# Shaping a nanobody against a Chloroflexota peptidase A1 domain-containing protein

The target, possibly one domain of a larger protein: MAQYTNGFDSYQVFYYSGPTQFLAVIQVYASGVFNGRIGFYPDAGPVIPNGEIQPTGVKVPAINYPISHFDAVMGILRFEKPLYIFLDTGTGVGFLGTAQPEPVGEQEGK

The starting nanobody (VHH): QVQLVESGGGLVQPRGSLRLSCAASGFTLNIAAMSWYRQAPGKEREMVSTIYGRSGITNYSDSVKGRFTISRDNAKNTVYLHMNSLKPEDTAVYYCNAYLPLSYPWGQGTQVTVSS

Here is the predicted structure of the unmutated complex.
């Protein structure tokens, strides 16, 4: 069993136009290193469980959401920093998180 | 069929230079992030440099910053690694890798040997 907390500073979005197992894929990078993936499966299709992938020979987390959650995930990606992907392979629980608690409201002067 | 073919490796003296090429076929180069990795004997593969797809933004590992430059030529569908100020520690098989959606092809590698 493994737990992952994989930070990233870059992402690329692929949004598919046709019927595919994933309707969108987001690939994330930490300073040029592929460090995780977020997949989006059809709401009506089977749930695709979270898991590990090895695109570079190193295991990294792949977490998945229904496509109806795509805009919420994009909102986090566009407006929050720093970010990480969490995955516990023993429970299958995964999430996209901010690396630090965010203050309520905007900070003035900084 | 997606394919990556590296070339340009060889034997070089310290402080020398080499240019590696990675010719891509079966996809348009600028839609994917592309990386150079290297693997020295007895070590794990390590990232050397990444060039992001359409934006062309780049990252480098600390060990090669200031000495290596990644670039691409979209007309030739080819990514390059310009290596300057080479050191014996740079001796490795160099691989290119692409990050297509759900597909992560590798080339077969090209050997770079910097004499000690």
């Amino acid at each position: 069993m493994a737990q992952y907390t994989n930070g990233f500073d870059s992402y690329q979005v692929f949004y598919y136009s046709g019927p595919t197992q994933f309707l969108a894929v987001i690939q994330v990078y930490a300073s040029g290193v592929f460090n995780g993936r977020i997949g989006f499966y059809p709401d009506a299709g089977p749930v695709i469980p979270n898991g590990e992938i090895q695109p570079t020979g190193v295991k990294v987390p792949a977490i998945n959401y229904p496509i109806s959650h795509f805009d919420a995930v994009m909102g986090i990606l566009r407006f929050e920093k720093p970010l990480y992907i969490f995955l516990d392979t023993g429970t299958g629980v995964g999430f996209l998180g901010t690396a630090q608690p965010e203050p309520v409201g905007e900070q003035e002067g900084k | 069929q997606v394919q990556l073919v590296e070339s340009g490796g060889g034997l070089v003296q310290p402080r020398g230079s080499l240019r590696l090429s990675c010719a891509a076929s079966g996809f348009t180069l600028n839609i994917a992030a592309m990386s150079w990795y290297r693997q020295a004997p007895g070590k794990e593969r390590e990232m050397v440099s990444t060039i992001y797809g359409r934006s062309g933004i780049t990252n480098y590992s600390d060990s090669v910053k200031g000495r290596f430059t990644i670039s691409r030529d979209n007309a030739k569908n080819t990514v390059y690694l310009h290596m300057n100020s080479l050191k014996p520690e740079d001796t490795a098989v160099y691989y290119c890798n692409a990050y297509l959606p759900l597909s992560y092809p590798w080339g077969q590698g090209t050997q770079v040997t910097v004499s000690s």

The site on this peptidase A1 domain-containing protein, from a Chloroflexota bacterium, consisted of strands bearing Gln12, Phe14, Val25, Gln27, Tyr29, Phe34 and Arg37, bordered by loops bearing Phe22, Ser31, Gly32, Pro55 and Thr56. The nanobody's CDR3 lay across the strands, CDR1 approached Gln12 and Tyr29, and CDR2 met the Gly32 loop. Residues are numbered sequentially along each chain, without an antibody numbering scheme.

Nothing was tested at the bench: all structures and effects on binding are a model's predictions. Each trial made one replacement in the nanobody and was compared with the working design, the best version up to that point.

## CDR3 and the strands beneath it

Trial 1, Y99F, was predicted to be helpful. Like the tyrosine before it, Phe99 rested against the target's Tyr29, Phe34 and Thr56 and hydrogen-bonded to Gln27 through its backbone. Neighboring Leu100 gained a backbone bond to Gln27 too. The hydroxyl had shown no partner on the target, so a plain ring probably suited this largely nonpolar patch better. Phe99 joined the working design.

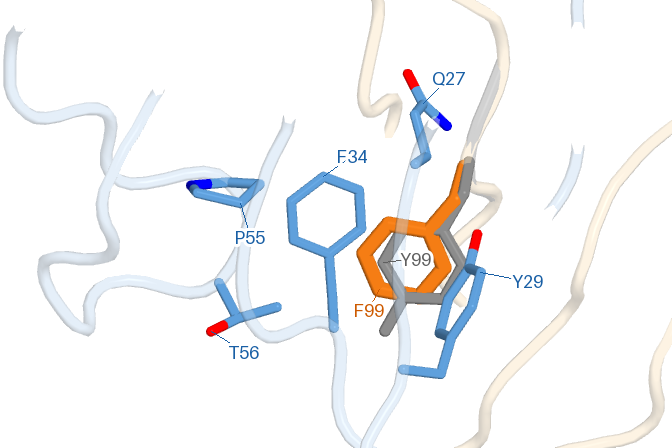
Y99F beside the target's Gln27, Tyr29, Phe34, Pro55 and Thr56, with the old side chain gray, the new one orange and target residues blue. Dashes in these pictures mark polar contacts in a single prediction; the discussion ignores those that don't recur across predictions.

In trial 2, L100Y was predicted to be harmful. Leu100 had held the target's Gln27 through its backbone, whereas Tyr100 only grazed it. The binder's Leu102 lost its own backbone bond to Gln27, although Tyr104 gained a hydrogen bond there and Phe99 reached Pro55. The bulkier ring may have shifted the loop, and leucine stayed.

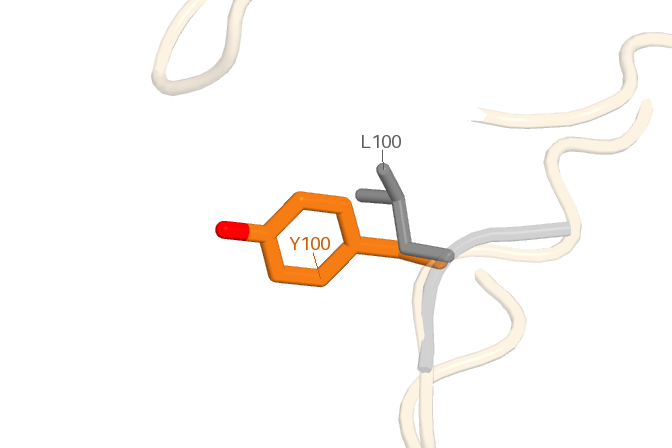
L100Y, with no target residue close enough to be drawn.

Trial 3 made Y104F, which was predicted to be very harmful. Tyr104 had leaned on the target's Phe34 and Pro55 while hydrogen-bonding to Arg37. With phenylalanine, the model could not place the nanobody reliably, so there were no new contacts to read. The missing hydroxyl was the likely cause.

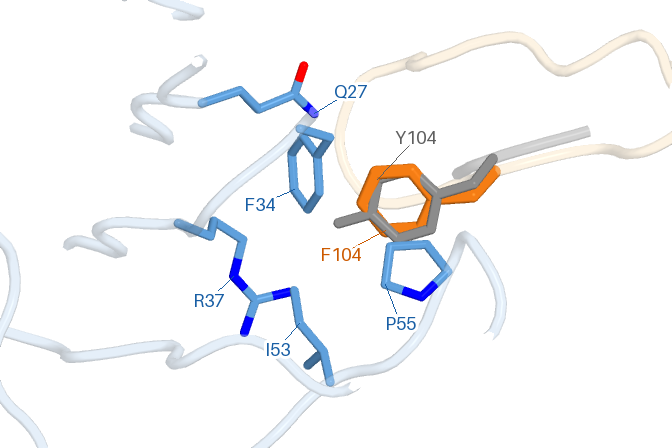
Y104F with the target's Gln27, Phe34, Arg37, Ile53 and Pro55.

Y104L, in trial 4, was also predicted to be severely harmful. Again no trustworthy arrangement of the complex emerged. Leucine offers neither a flat ring for the target's Phe34 and Pro55 nor a polar tip for Arg37, which suggested that hydrophobicity alone was insufficient. Tyr104 remained.

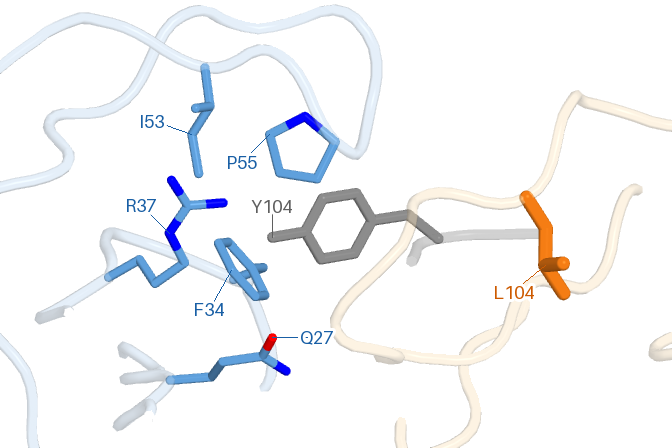
Y104L laid onto the earlier design's pose, with the target's Gln27, Phe34, Arg37, Ile53 and Pro55.

Trial 5 tried N97V, and the prediction was that it would be helpful. Asn97, at the base of CDR3, had only brushed the target's Pro55 and Thr56, and Val97 made no consistent contact. Leu100 even lost its backbone bond to Gln27, so the contacts did not explain the gain. Valine favors strand conformations and may have steadied the loop's base. It was carried forward alongside Phe99.

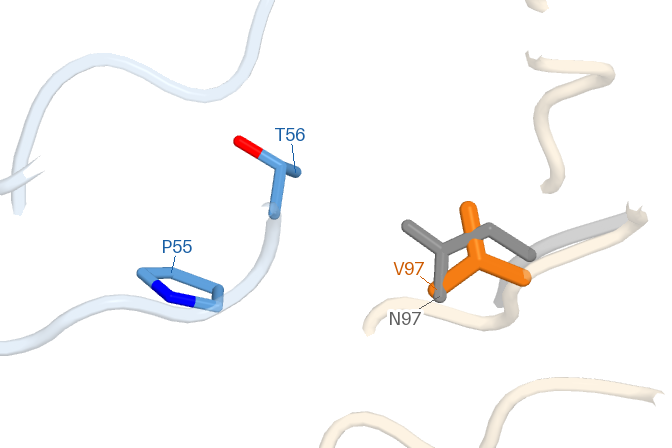
N97V near the target's Pro55 and Thr56.

## CDR2 at the Gly32 loop, CDR3 around Phe34

In trial 6, N59A was predicted to be harmless, with no real gain either. Asn59 in CDR2 had lain against the target's Ser31 and Gly32 and hydrogen-bonded to the Gly32 backbone. Alanine scarcely reached them, while the binder's Tyr52 picked up a contact with Ser10. The bond was apparently dispensable, as polar contacts can be where water substitutes for them. The working design kept Asn59.

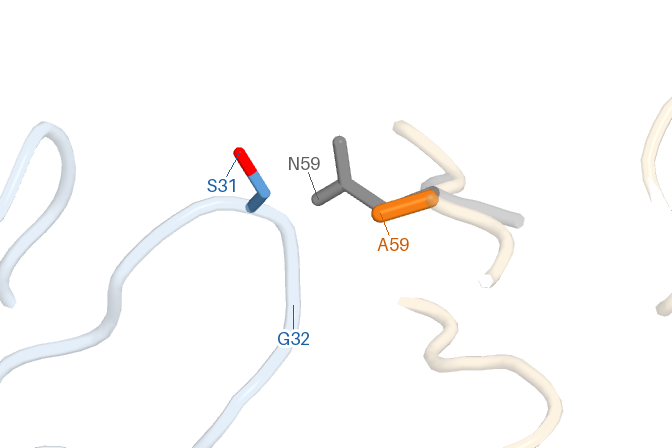
N59A beside the target's Ser31 and Gly32.

Trial 7 repeated Y104F, now with Val97 present, and it was again predicted to be very harmful. This time there was a structure to inspect. The ring still met the target's Phe34 and Pro55, but the hydrogen bond to Arg37 was gone, as was the binder's Leu102 backbone bond to Gln27. The hydroxyl thus seemed to help position the surrounding loop, and tyrosine was retained.

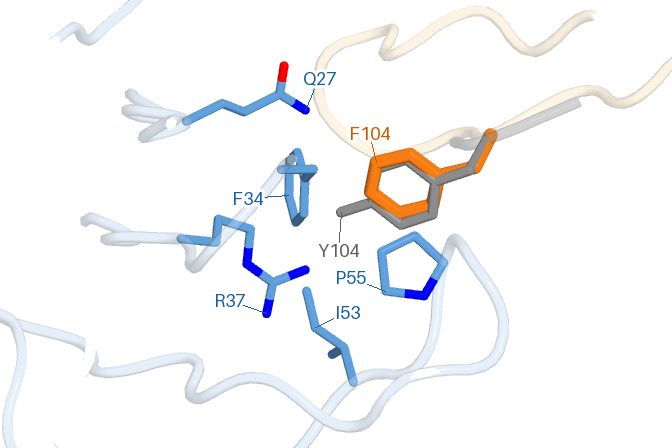
Y104F among the target's Gln27, Phe34, Arg37, Ile53 and Pro55.

Y52G, the replacement in trial 8, was predicted to be neutral. Tyr52 in CDR2 had touched the target's Tyr29 and hydrogen-bonded to the Gly32 backbone, while glycine made no lasting contact. The binder's Asn59 also let go of the Gly32 backbone, and Tyr104 gained a bond to Gln27. Losing a whole ring so cheaply suggested that it contributed little, but nothing favored adopting glycine.

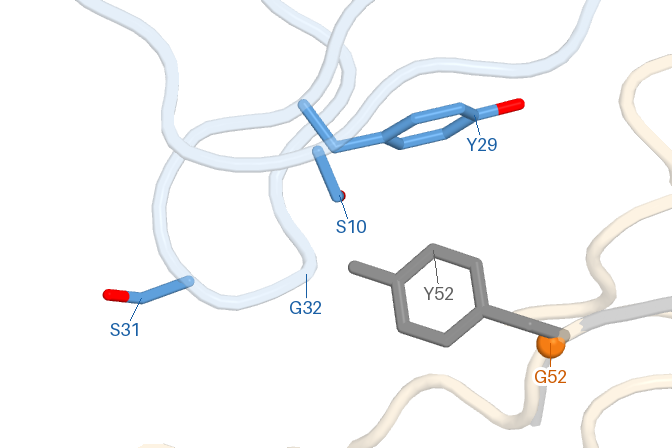
Y52G near the target's Ser10, Tyr29, Ser31 and Gly32.

Trial 9 introduced F99V, predicted to be strongly harmful. Phe99 had spanned the target's Tyr29, Phe34, Pro55 and Thr56, with its backbone bonded to Gln27. With valine, the complex could not be modelled with confidence. A short, branched side chain presumably could not fill the space that either aromatic ring had occupied, and Phe99 stayed.

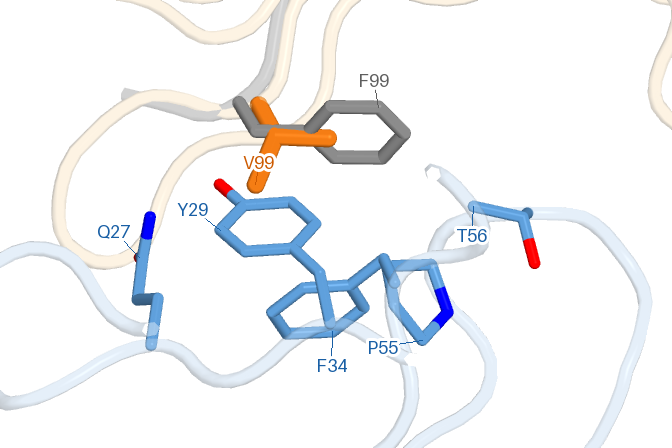
F99V with the target's Gln27, Tyr29, Phe34, Pro55 and Thr56.

For trial 10, Y104D was predicted to be harmful. Aspartate replaced tyrosine's hydrogen bond to the target's Arg37 with a salt bridge and still touched Pro55, but gave up Phe34. The loop's contacts also shifted: the binder's Leu102 left Phe22 and Val25 for Tyr16 and lost its bond to Gln27, while Pro101 met Val25 and Gln27.

The setback was milder than with phenylalanine or leucine, perhaps because Arg37 still had a partner. Only tyrosine supplied both that partner and a ring, and it was kept.

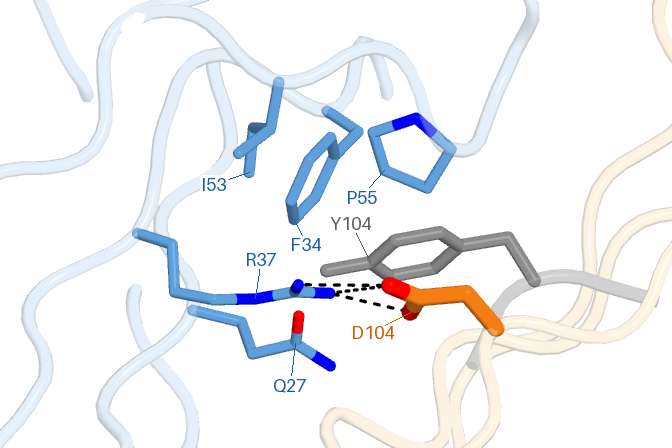
Y104D with the target's Gln27, Phe34, Arg37, Ile53 and Pro55.

Trial 11, Y52L, was predicted to be harmless. Leucine preserved tyrosine's contact with the target's Tyr29 but could not make its hydrogen bond to the Gly32 backbone. As with glycine, the loss made little difference, pointing to a tolerant position. The working design was unchanged.

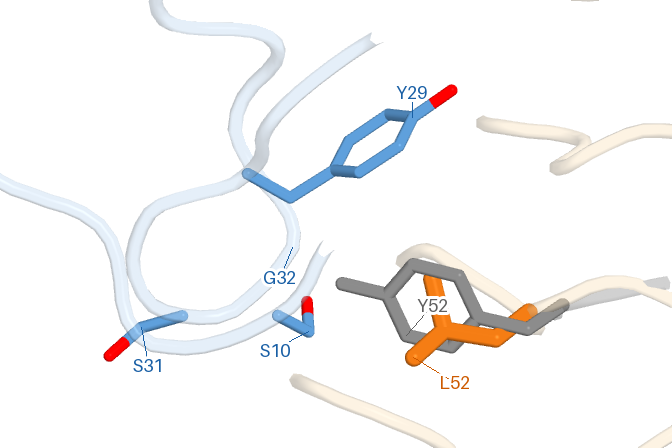
Y52L beside the target's Ser10, Tyr29, Ser31 and Gly32.

## CDR1 beside Gln12 and Tyr29

In trial 12, A32V was predicted to make no appreciable difference. The binder's Ala32 had skimmed the target's Gln12, and the larger valine reached Phe14. An extra nonpolar contact evidently did not guarantee a better design, so alanine stayed.

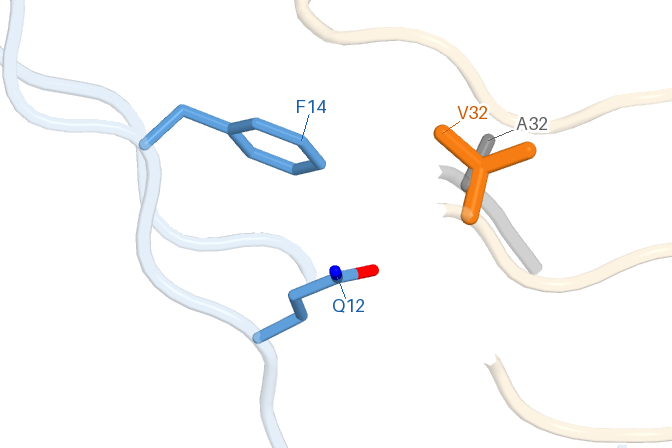
A32V near the target's Gln12 and Phe14.

One position along, A33V in trial 13 was predicted to be helpful. Both alanine and valine sat against the target's Tyr29. Nearby, the binder's Tyr52 gained contacts with Ser10 and Gly32, and Leu100 recovered its backbone bond to Gln27. Valine's additional methyl groups may have filled the space beside the Tyr29 ring more snugly and settled the adjacent loops. Val33 entered the working design.

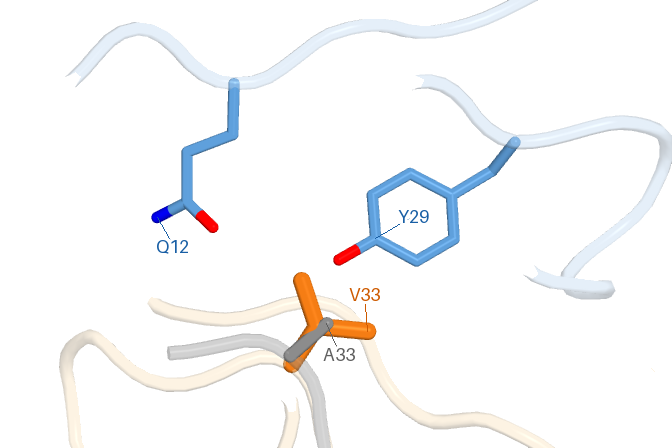
A33V beside the target's Gln12 and Tyr29.

Trial 14 brought S35D, which was predicted to be very harmful. Serine and aspartate alike made only glancing contact with the target's Gly32. The binder's Tyr52 lost touch with Tyr29, but that had been tolerated in trial 8, so the contacts left the size of the setback unexplained. A charge placed in a sheltered spot without a partner was one possible cause. Ser35 was retained.

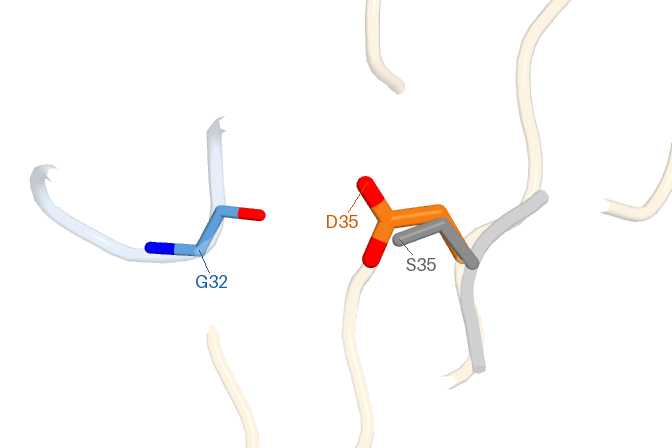
S35D near the target's Gly32.

## CDR3 and CDR1 around Gln27 and Tyr29

P101L, in trial 15, was predicted to be harmful. Pro101 had rested on the target's Phe14, and leucine kept that contact while adding Val25. Farther away, the binder's Tyr52 lost a hydrogen bond to Ser10 and its contact with Gly32. Proline restricts the backbone, and its hold on the shape of CDR3 may have been worth more than leucine's reach. It stayed in place.

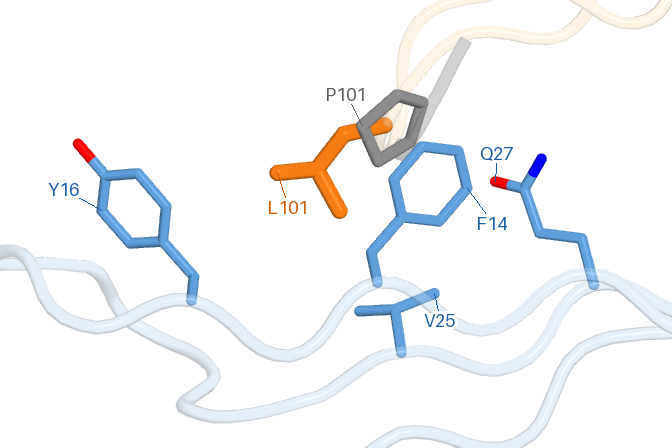
P101L with the target's Phe14, Tyr16, Val25 and Gln27.

Trial 16 made V33I, and this was predicted to be harmful. Isoleucine kept valine's contact with the target's Tyr29 and extended to Gln12, but the binder's Tyr52 came away from Tyr29. Taken with trial 13, this suggested a tight size preference, with alanine underfilling the space and isoleucine crowding it. Valine remained.

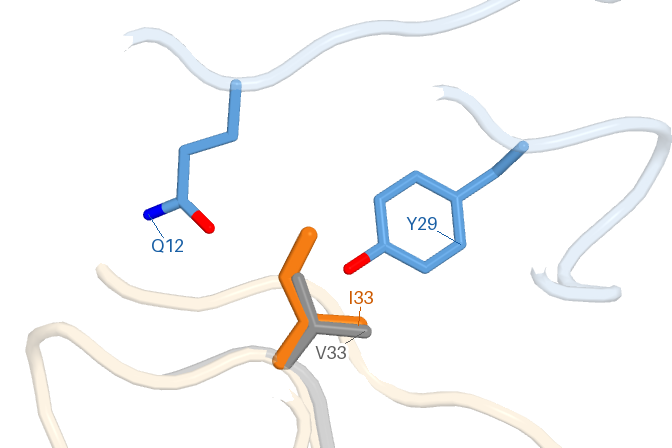
V33I beside the target's Gln12 and Tyr29.

In trial 17, L100I was predicted to be harmful. Unlike leucine, Ile100 hardly met the target's Gln27, and the backbone bonds to it from binder positions 100 and 102 both disappeared. Leu102 also left Val25. New contacts from Pro101 to Val25 and Gln27, and from Tyr104 to Gln27, did not compensate. Isoleucine branches close to the backbone and, like tyrosine earlier, may have distorted the loop. Leu100 was kept.

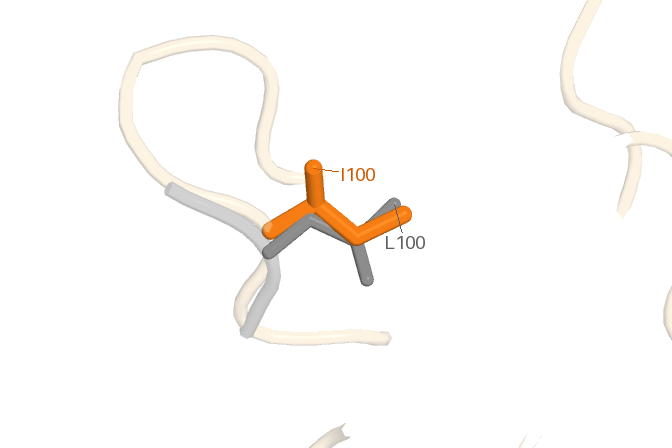
L100I, with no target residue near enough to be shown.

## The resulting interface

The best design overall came from trial 13 and combined Y99F, N97V and A33V. It was predicted to be a large improvement on the starting nanobody, and its interface was modelled with confidence.

Its sequence: QVQLVESGGGLVQPRGSLRLSCAASGFTLNIAVMSWYRQAPGKEREMVSTIYGRSGITNYSDSVKGRFTISRDNAKNTVYLHMNSLKPEDTAVYYCVAFLPLSYPWGQGTQVTVSS

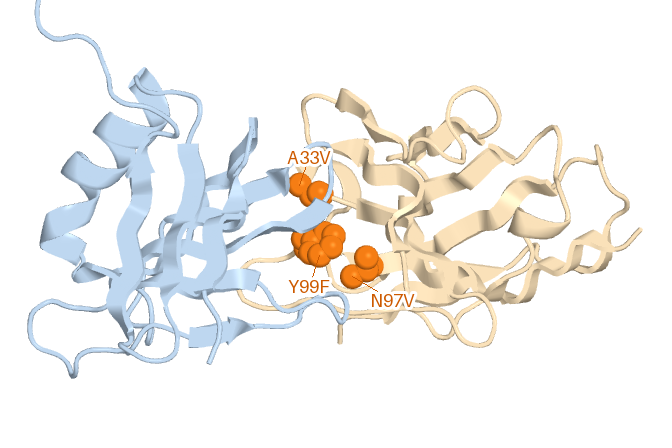
The whole final complex, with the target pale blue, the binder pale orange and the side chains that differ from the start as orange spheres.

## What the target favors

The predictions favored an interface carried by CDR3. Binder position 99 called for an aromatic ring against the target's Tyr29, Phe34 and Thr56, preferably phenylalanine. Position 104 called for tyrosine, with its ring against Phe34 and Pro55 and its hydroxyl available to Arg37 and, in the final design, Gln27.

Between them, Leu100 and Pro101 were preferred, probably because they shaped the loop so that its backbone could bond to the target's Gln27. Leu102, against Phe22, Val25 and Arg37, was never replaced, but every trial that recorded the loss of its bond to Gln27 was predicted to be harmful.

Valine was favored at binder position 33, beside the target's Tyr29, and at position 97, at the base of CDR3. Positions 32, 52 and 59 tolerated the replacements tried. The predictions argued against shrinking the side chain at 99 to valine, removing the ring or hydroxyl at 104, disturbing 100 or 101, enlarging 33 beyond valine, and putting an acidic side chain at 35.